Mutating a nanobody against a Roseobacteraceae DUF6878 protein

The starting design is a 125-residue nanobody (VHH) that finds no settled position on its target, a DUF6878 domain-containing protein from Roseobacteraceae. Every structure and binding outcome here comes from computation, not from experiment.

Starting design: QVQLVESGGGLVQAGGSLRLACIASGRTSSIRATAWFRQAPGKEREFVAAIIRVGGFTYYGESVKGRFTISRDNAKNTVYLQMNRLKPEDTAVYFCAALTSFPIPPERPERYDFWGQGTQVTVSS

Target: MELLAQLRALGISEVAVDYEGYGDSGSVEDVTVQPAEVNLPEPLVTEVGDFAWSLAYHHHPGFENNEGGYGTLSWDITADSITLDHADRYVECSHSYVEGL

Predicted starting complex, target first:
Amino acid sequence: MELLAQLRALGISEVAVDYEGYGDSGSVEDVTVQPAEVNLPEPLVTEVGDFAWSLAYHHHPGFENNEGGYGTLSWDITADSITLDHADRYVECSHSYVEGL
Amino acid sequence: QVQLVESGGGLVQAGGSLRLACIASGRTSSIRATAWFRQAPGKEREFVAAIIRVGGFTYYGESVKGRFTISRDNAKNTVYLQMNRLKPEDTAVYFCAALTSFPIPPERPERYDFWGQGTQVTVSS
Repeated sequence: MELLAQLRALGISEVAVDYEGYGDSGSVEDVTVQPAEVNLPEPLVTEVGDFAWSLAYHHHPGFENNEGGYGTLSWDITADSITLDHADRYVECSHSYVEGL
Repeated sequence: QVQLVESGGGLVQAGGSLRLACIASGRTSSIRATAWFRQAPGKEREFVAAIIRVGGFTYYGESVKGRFTISRDNAKNTVYLQMNRLKPEDTAVYFCAALTSFPIPPERPERYDFWGQGTQVTVSS
């Protein structure tokens, strides 16, 4: 609620946050807003990032472990509607066998 | 630059309830997560609960899930731990901790920058 009100007061209609987790660690890769010319103050960049990461972690606990995962949180500030597009990484093995050498 | 003071500990009979408070002072705007940990004699420190400042997401240790509730009152810079249906195995010193760096995962005590002095909770059978 408090964060949403601050974003609305700045005239922001959309926020997108790219995040990534790997090796038991994580980061927010990018924070973008609409309209693009609005300059998001550093404290709000941090809060938006923490919000996005916390939401991703809430829905995918431990996604940052091993091969990790990544995603984008998209927040329609006007409608107060959030979508989370998340991907988990995994490893596949390709096997081969040769005889008669 | 952040000080934490716990209160609300004491002696309670099994099945009873207690509410702990963690009052923060100093640079409280730098806090990104607040958590409760506990340590019983001869045991390692155990994660109890955490609340993330932005969004208010909460996390609980398995042994307390469903019985304990963490909450925050921003106006008072206070985080509460409501402990219901207390058991003798909940007996421990309860510590409040604050994290000012990236707040996830919240259950690792080594990530917390500031700690209170702890408050004793004793549950009698």

Residues are numbered sequentially along each chain, not by an antibody scheme. Each trial mutates the baseline, the best nanobody so far, and is compared with it.

Trial 1. Val54Phe enlarges a CDR2 residue whose partners cannot be assigned in the starting design. The mutation is predicted to reduce affinity. The nanobody still has no dependable placement, so no contacts explain the result, and valine stays.

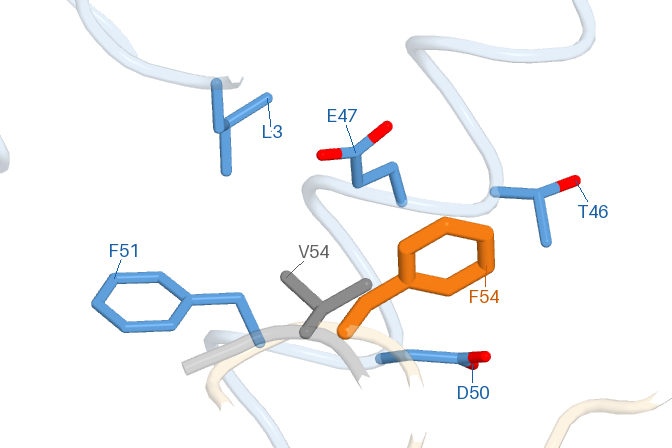
Val54Phe, with the old side chain in gray, the new one in orange, and target residues including Glu47, Asp50 and Phe51 in blue. Throughout, dashed lines are the polar contacts of just the one model drawn; some don't hold up in repeat predictions, and the text doesn't count them.

Trial 2. Arg111Tyr replaces a positive CDR3 residue, also without assignable partners, with a neutral aromatic one. In the model, this strongly favors complex formation. The nanobody now docks in a defined way, with Tyr111 hydrogen-bonded to the backbone of Asp24 in a target loop. That bond may help anchor CDR3, although removing the arginine could matter too. Tyr111 enters the baseline.

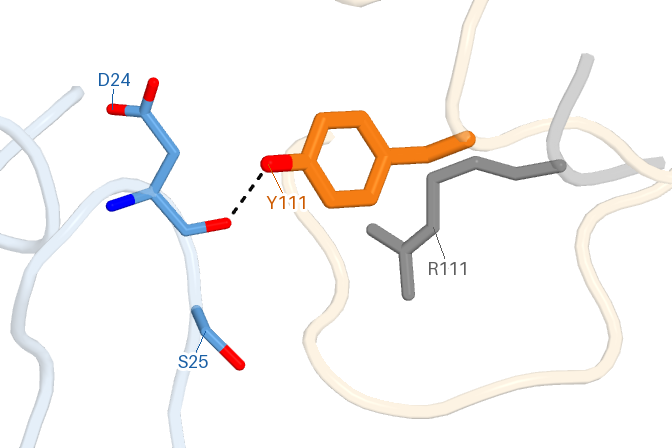
Arg111Tyr beside target residues Asp24 and Ser25.

Trial 3. Phe102Tyr adds a hydroxyl to a CDR3 ring that lies against the target's strand residues Gly26, Ser27 and Val28 and its helical Trp53. This makes for a worse predicted binder. Tyrosine keeps Val28 and Trp53 and hydrogen-bonds to target Asp50, but leaves Gly26 and Ser27, while CDR2 contacts rearrange. Satisfying the hydroxyl probably draws the ring away from the strand. Phenylalanine stays.

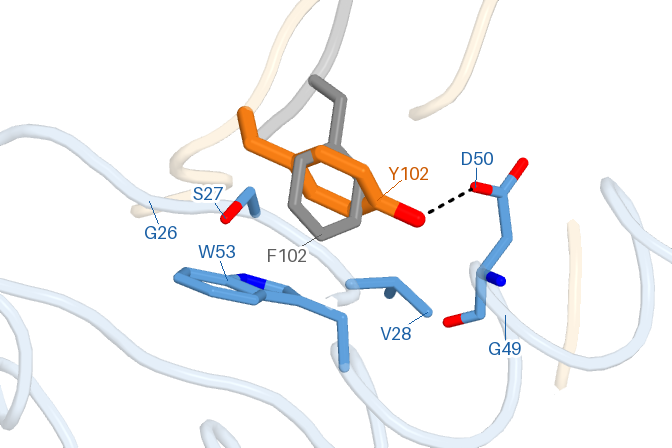
Phe102Tyr with target Gly26, Ser27, Val28, Asp50 and Trp53.

Trial 4. Ile104Leu moves the branch point of a CDR3 residue that touches target Asp50 and Trp53 and hydrogen-bonds to Trp53 through its own backbone. Carrying leucine, the modelled complex appears less stable than the baseline. Leucine meets target Ser25, Gly26 and Trp53, but loses Asp50 and the hydrogen bond. Isoleucine's shape seems to position the backbone better, and it is retained.

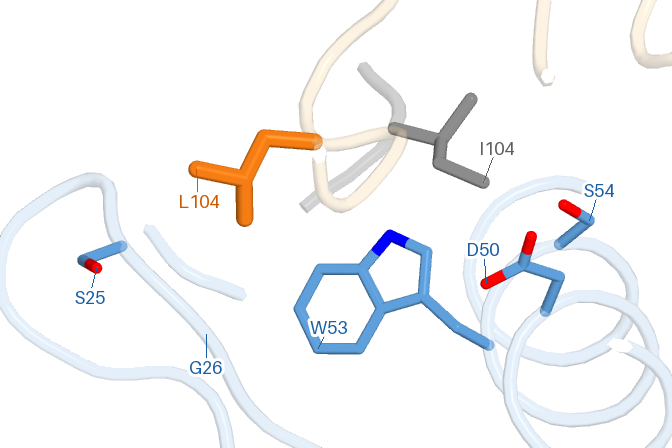
Ile104Leu among target Ser25, Gly26, Asp50 and Trp53.

Trial 5. Pro105Ile replaces a CDR3 proline resting on target Tyr57. The model expects binding to rise. Isoleucine keeps Tyr57 and also reaches target Glu64, although nanobody Tyr59 stops packing against target His58. The larger nonpolar side chain plausibly fills space between the target's helix and loop. Ile105 is carried forward.

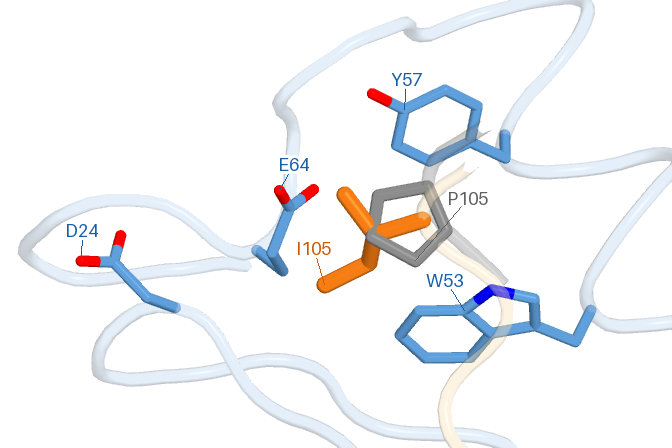
Pro105Ile with target Trp53, Tyr57 and Glu64.

Trial 6. Val54Ile adds one carbon to a side chain now seated against the target's helical Glu47, Asp50 and Phe51. Variant and baseline are predicted to bind about equally well. Isoleucine touches the same residues, so the extra carbon appears to fit without contributing anything. The baseline keeps valine.

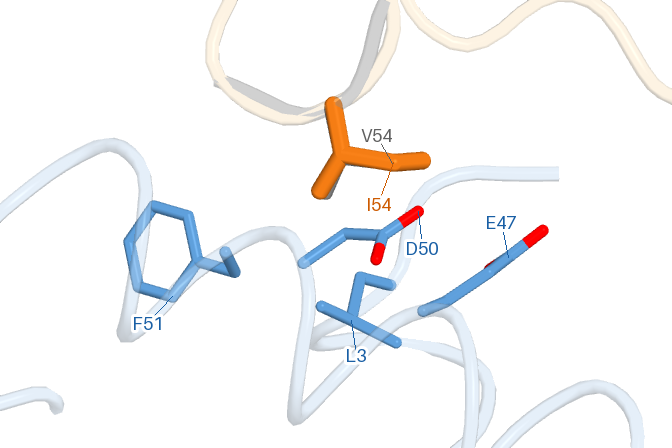
Val54Ile against target Glu47, Asp50 and Phe51.

Trial 7. Phe102Thr puts a small polar residue in place of the ring spanning the target's strand and Trp53. The computed effect is reduced affinity. Threonine only grazes target Asp50, and new packing by nanobody Tyr59 and Arg108 does not compensate. It is presumably too small to cover this surface, so Phe102 remains.

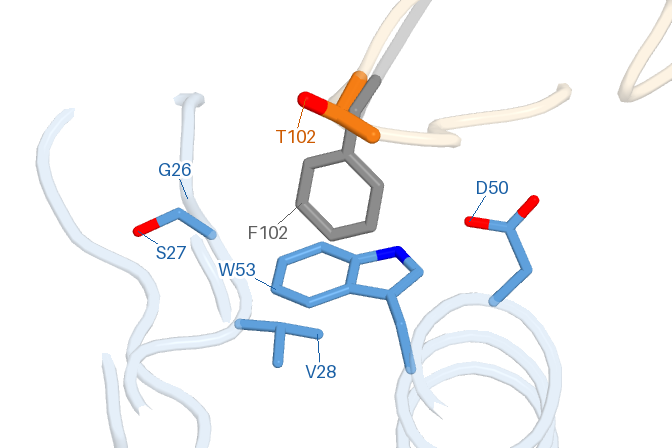
Phe102Thr with the target's Gly26 to Val28 segment, Asp50 and Trp53.

Trial 8. Arg32His and Pro106Val come together. In CDR1, Arg32 lies against target Asp50 and forms a salt bridge with it, while Pro106 in CDR3 leans on target Tyr57. The pair is predicted to strongly disfavor complex formation. His32 makes only a hydrogen bond to Asp50, Val106 keeps Tyr57 and adds a backbone hydrogen bond to it, and nanobody Phe57 loses target Phe51 and Ser54. Losing the charge pair, the proline's rigidity or both could be responsible. Neither mutation is kept.

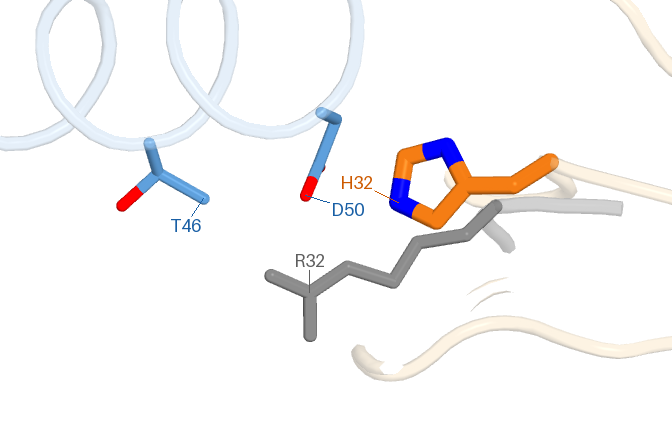
Arg32His near target Thr46 and Asp50.

Trial 9. Glu107Phe replaces a CDR3 carboxylate side chain that both touches and hydrogen-bonds to target Tyr57. Against the target, this makes for an essentially unchanged binder in the model. Phenylalanine lies against target Tyr57 and Pro61, and nanobody Tyr59 gains contacts with target His58. The new interactions seem to offset the lost hydrogen bond. Glu107 stays.

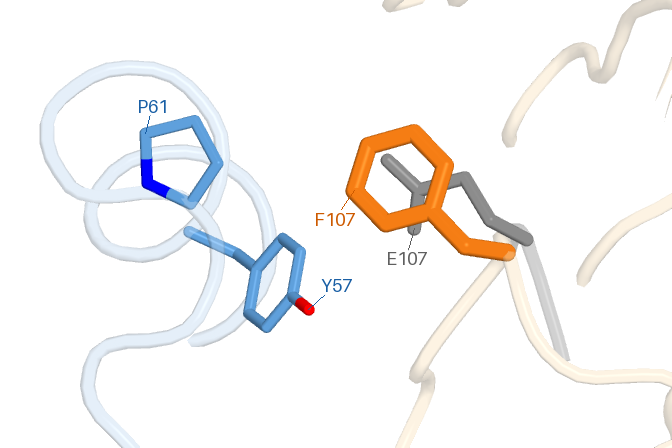
Glu107Phe alongside target Tyr57 and Pro61.

Trial 10. Pro106Thr changes only the proline that leans on target Tyr57. With threonine there, the predicted complex appears far less stable than the baseline. Thr106 merely brushes target Tyr57 and Glu64, and its neighbors slip too: Pro103 leaves target Trp53, Ile104 loses its hydrogen bond to that residue, and Ile105 leaves Glu64. This suggests that proline, by restricting the backbone, holds the whole stretch in shape. It is retained.

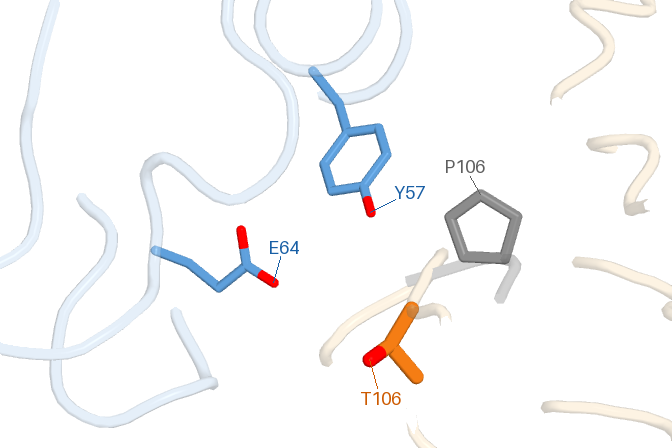
Pro106Thr with target Tyr57 and Glu64.

Trial 11. Ile105Gly removes the side chain touching target Tyr57 and Glu64. The model expects binding to fall. Glycine hardly reaches Tyr57, while nanobody Pro103 loses target Ser25 and Trp53 and Ile104 loses target Asp50. Lost packing and a looser backbone probably both contribute. Isoleucine stays.

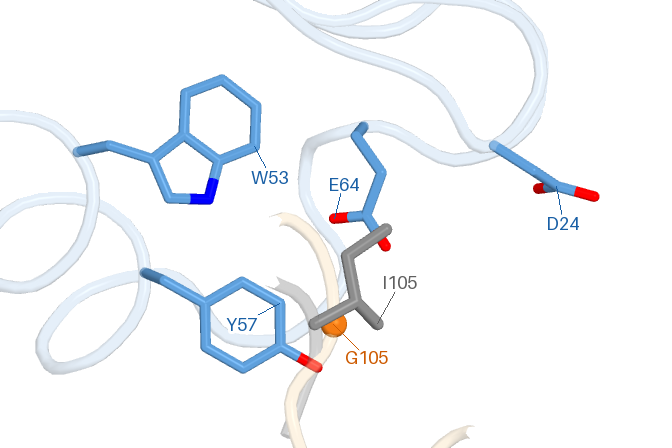
Ile105Gly near target Trp53, Tyr57 and Glu64.

Trial 12. Ile105Met gives the same position, against target Tyr57 and Glu64, a longer, unbranched side chain. The variant is predicted to bind more weakly than the baseline. Yet methionine keeps both partners and adds target Ser25 and Trp53, while nanobody Arg108 gains polar contacts with target Glu64 and Asn65. The contacts do not explain the decline, though ordering a flexible side chain may carry a cost. Ile105 remains.

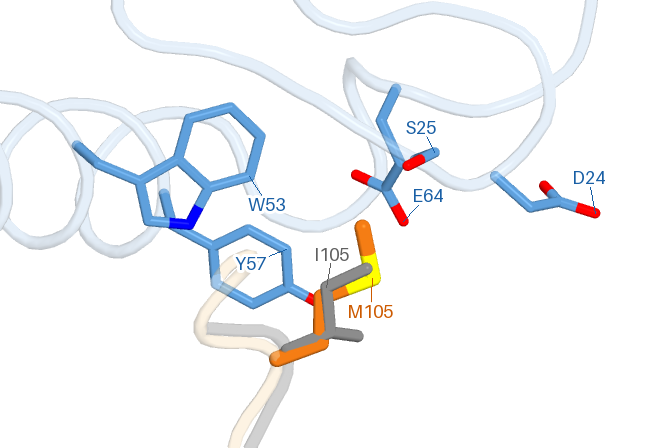
Ile105Met among target Ser25, Trp53, Tyr57 and Glu64.

Trial 13. Pro103Lys introduces a long, positive side chain where a CDR3 proline nestles against target Ser25 and Trp53. The predicted effect is a large loss of affinity. The nanobody can no longer be placed reliably, leaving no new contacts to inspect. Lysine may fit poorly here, or the loop may need proline's constraint. The mutation is dropped.

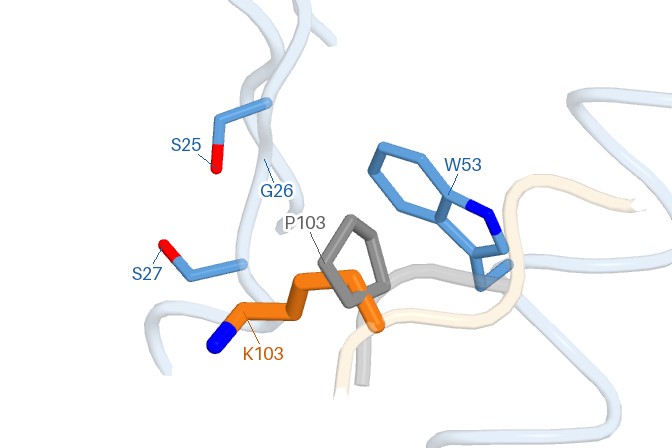
Pro103Lys with target Ser25, Gly26, Ser27 and Trp53.

Trial 14. Thr100Val and Arg108Tyr change CDR3 together. Thr100 has no persistent target partner, while Arg108 forms a salt bridge with target Asp24. The pair is expected to favor complex formation. Val100 still makes no lasting contact, Tyr108 gives up the salt bridge and only skims target Tyr57, and nanobody Phe57 loses target Phe51. These contacts do not account for the gain. An effect on loop shape is possible, but neither mutation can be credited alone. Both enter the baseline.

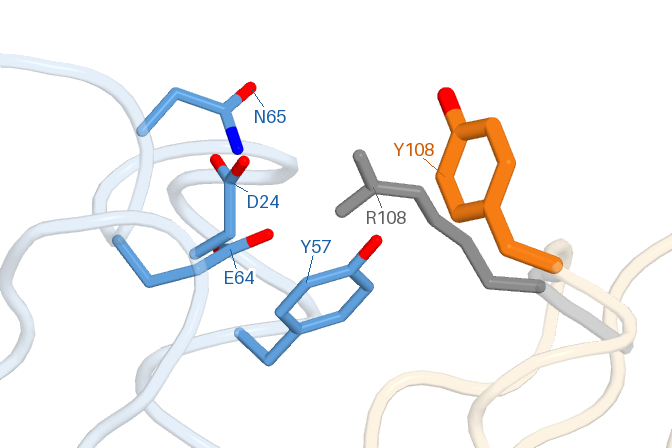
Arg108Tyr with target Asp24, Tyr57, Glu64 and Asn65.

Trial 15. Phe102Leu keeps the position hydrophobic but removes the ring covering the target's strand and Trp53. This makes for a far worse predicted binder. Leucine loses those contacts and is left in glancing contact with target Asp50. Taken with tyrosine and threonine, it suggests that the site prefers a broad, flat ring without a polar tip. Phenylalanine stays.

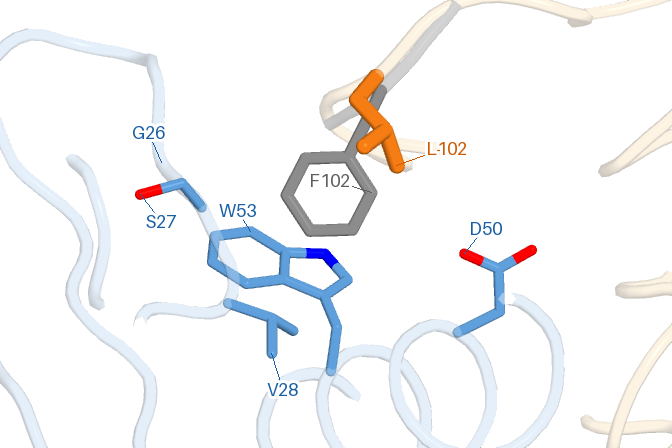
Phe102Leu beside target Gly26, Ser27, Val28, Asp50 and Trp53.

Trial 16. Phe57His puts a smaller, more polar ring where CDR2 lies across the target's helical Ser54, Leu55 and His58. Carrying histidine, the computed complex appears much less stable than the baseline. No trustworthy docking remains, so I can only infer that this patch needs a large nonpolar partner. Phe57 is retained.

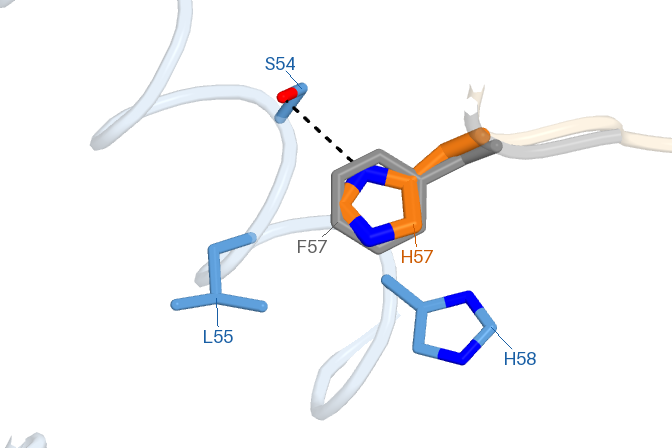
Phe57His with target Ser54, Leu55 and His58.

Trial 17. Val54Leu lengthens the side chain seated on target Glu47, Asp50 and Phe51 and moves its branch outward. The model expects binding to fall. Leucine keeps Glu47 and Phe51 but loses Asp50. Since isoleucine is tolerated and phenylalanine is disfavored, branching next to the backbone probably suits this spot. Valine stays.

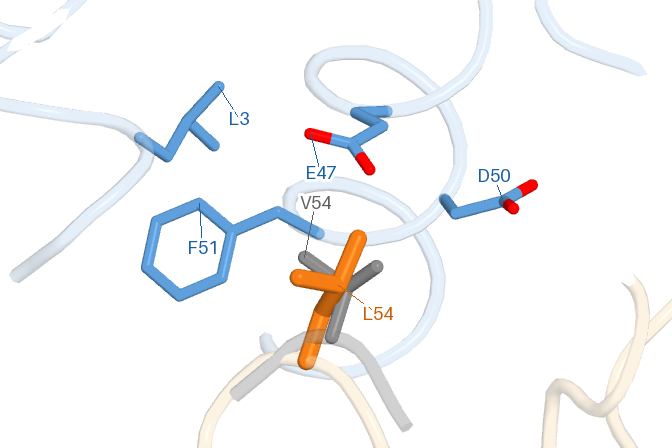
Val54Leu against target Glu47, Asp50 and Phe51.

The best design overall comes from trial 14 and carries Thr100Val, Pro105Ile, Arg108Tyr and Arg111Tyr. It has a confidently modelled interface and is predicted to bind far better than the starting design.

Final design: QVQLVESGGGLVQAGGSLRLACIASGRTSSIRATAWFRQAPGKEREFVAAIIRVGGFTYYGESVKGRFTISRDNAKNTVYLQMNRLKPEDTAVYFCAALVSFPIIPEYPEYYDFWGQGTQVTVSS

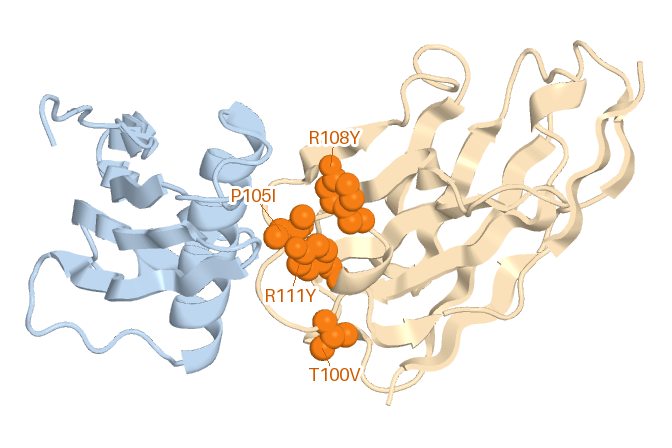
The whole final complex, with the target in pale blue, the nanobody in pale orange and the side chains that differ from the start as orange spheres.

The predictions favor a binder whose CDR3 holds a firm, largely nonpolar surface against the target's Ser25 to Val28 strand and its helical Trp53 and Tyr57. On the nanobody, that means phenylalanine at 102, prolines at 103 and 106, and isoleucines at 104 and 105, with Tyr111 bonding to the backbone of target Asp24. Position 107 accepts glutamate or phenylalanine, while Val100 and Tyr108 are supported only as a pair.

Along the target's helical surface, the favored nanobody offers valine or isoleucine at 54 and phenylalanine at 57. Its Arg32 and Arg53 pair with target Asp50 and Glu47, respectively, and its Tyr59 hydrogen-bonds to target His58, though none of these three is tested alone.

The predictions argue against replacing Pro103 or Pro106, making Phe57 or Phe102 smaller or more polar, putting leucine at 54 or 104, or putting glycine or methionine at 105. This target appears to reward close fit and a well-ordered loop more than additional contacts.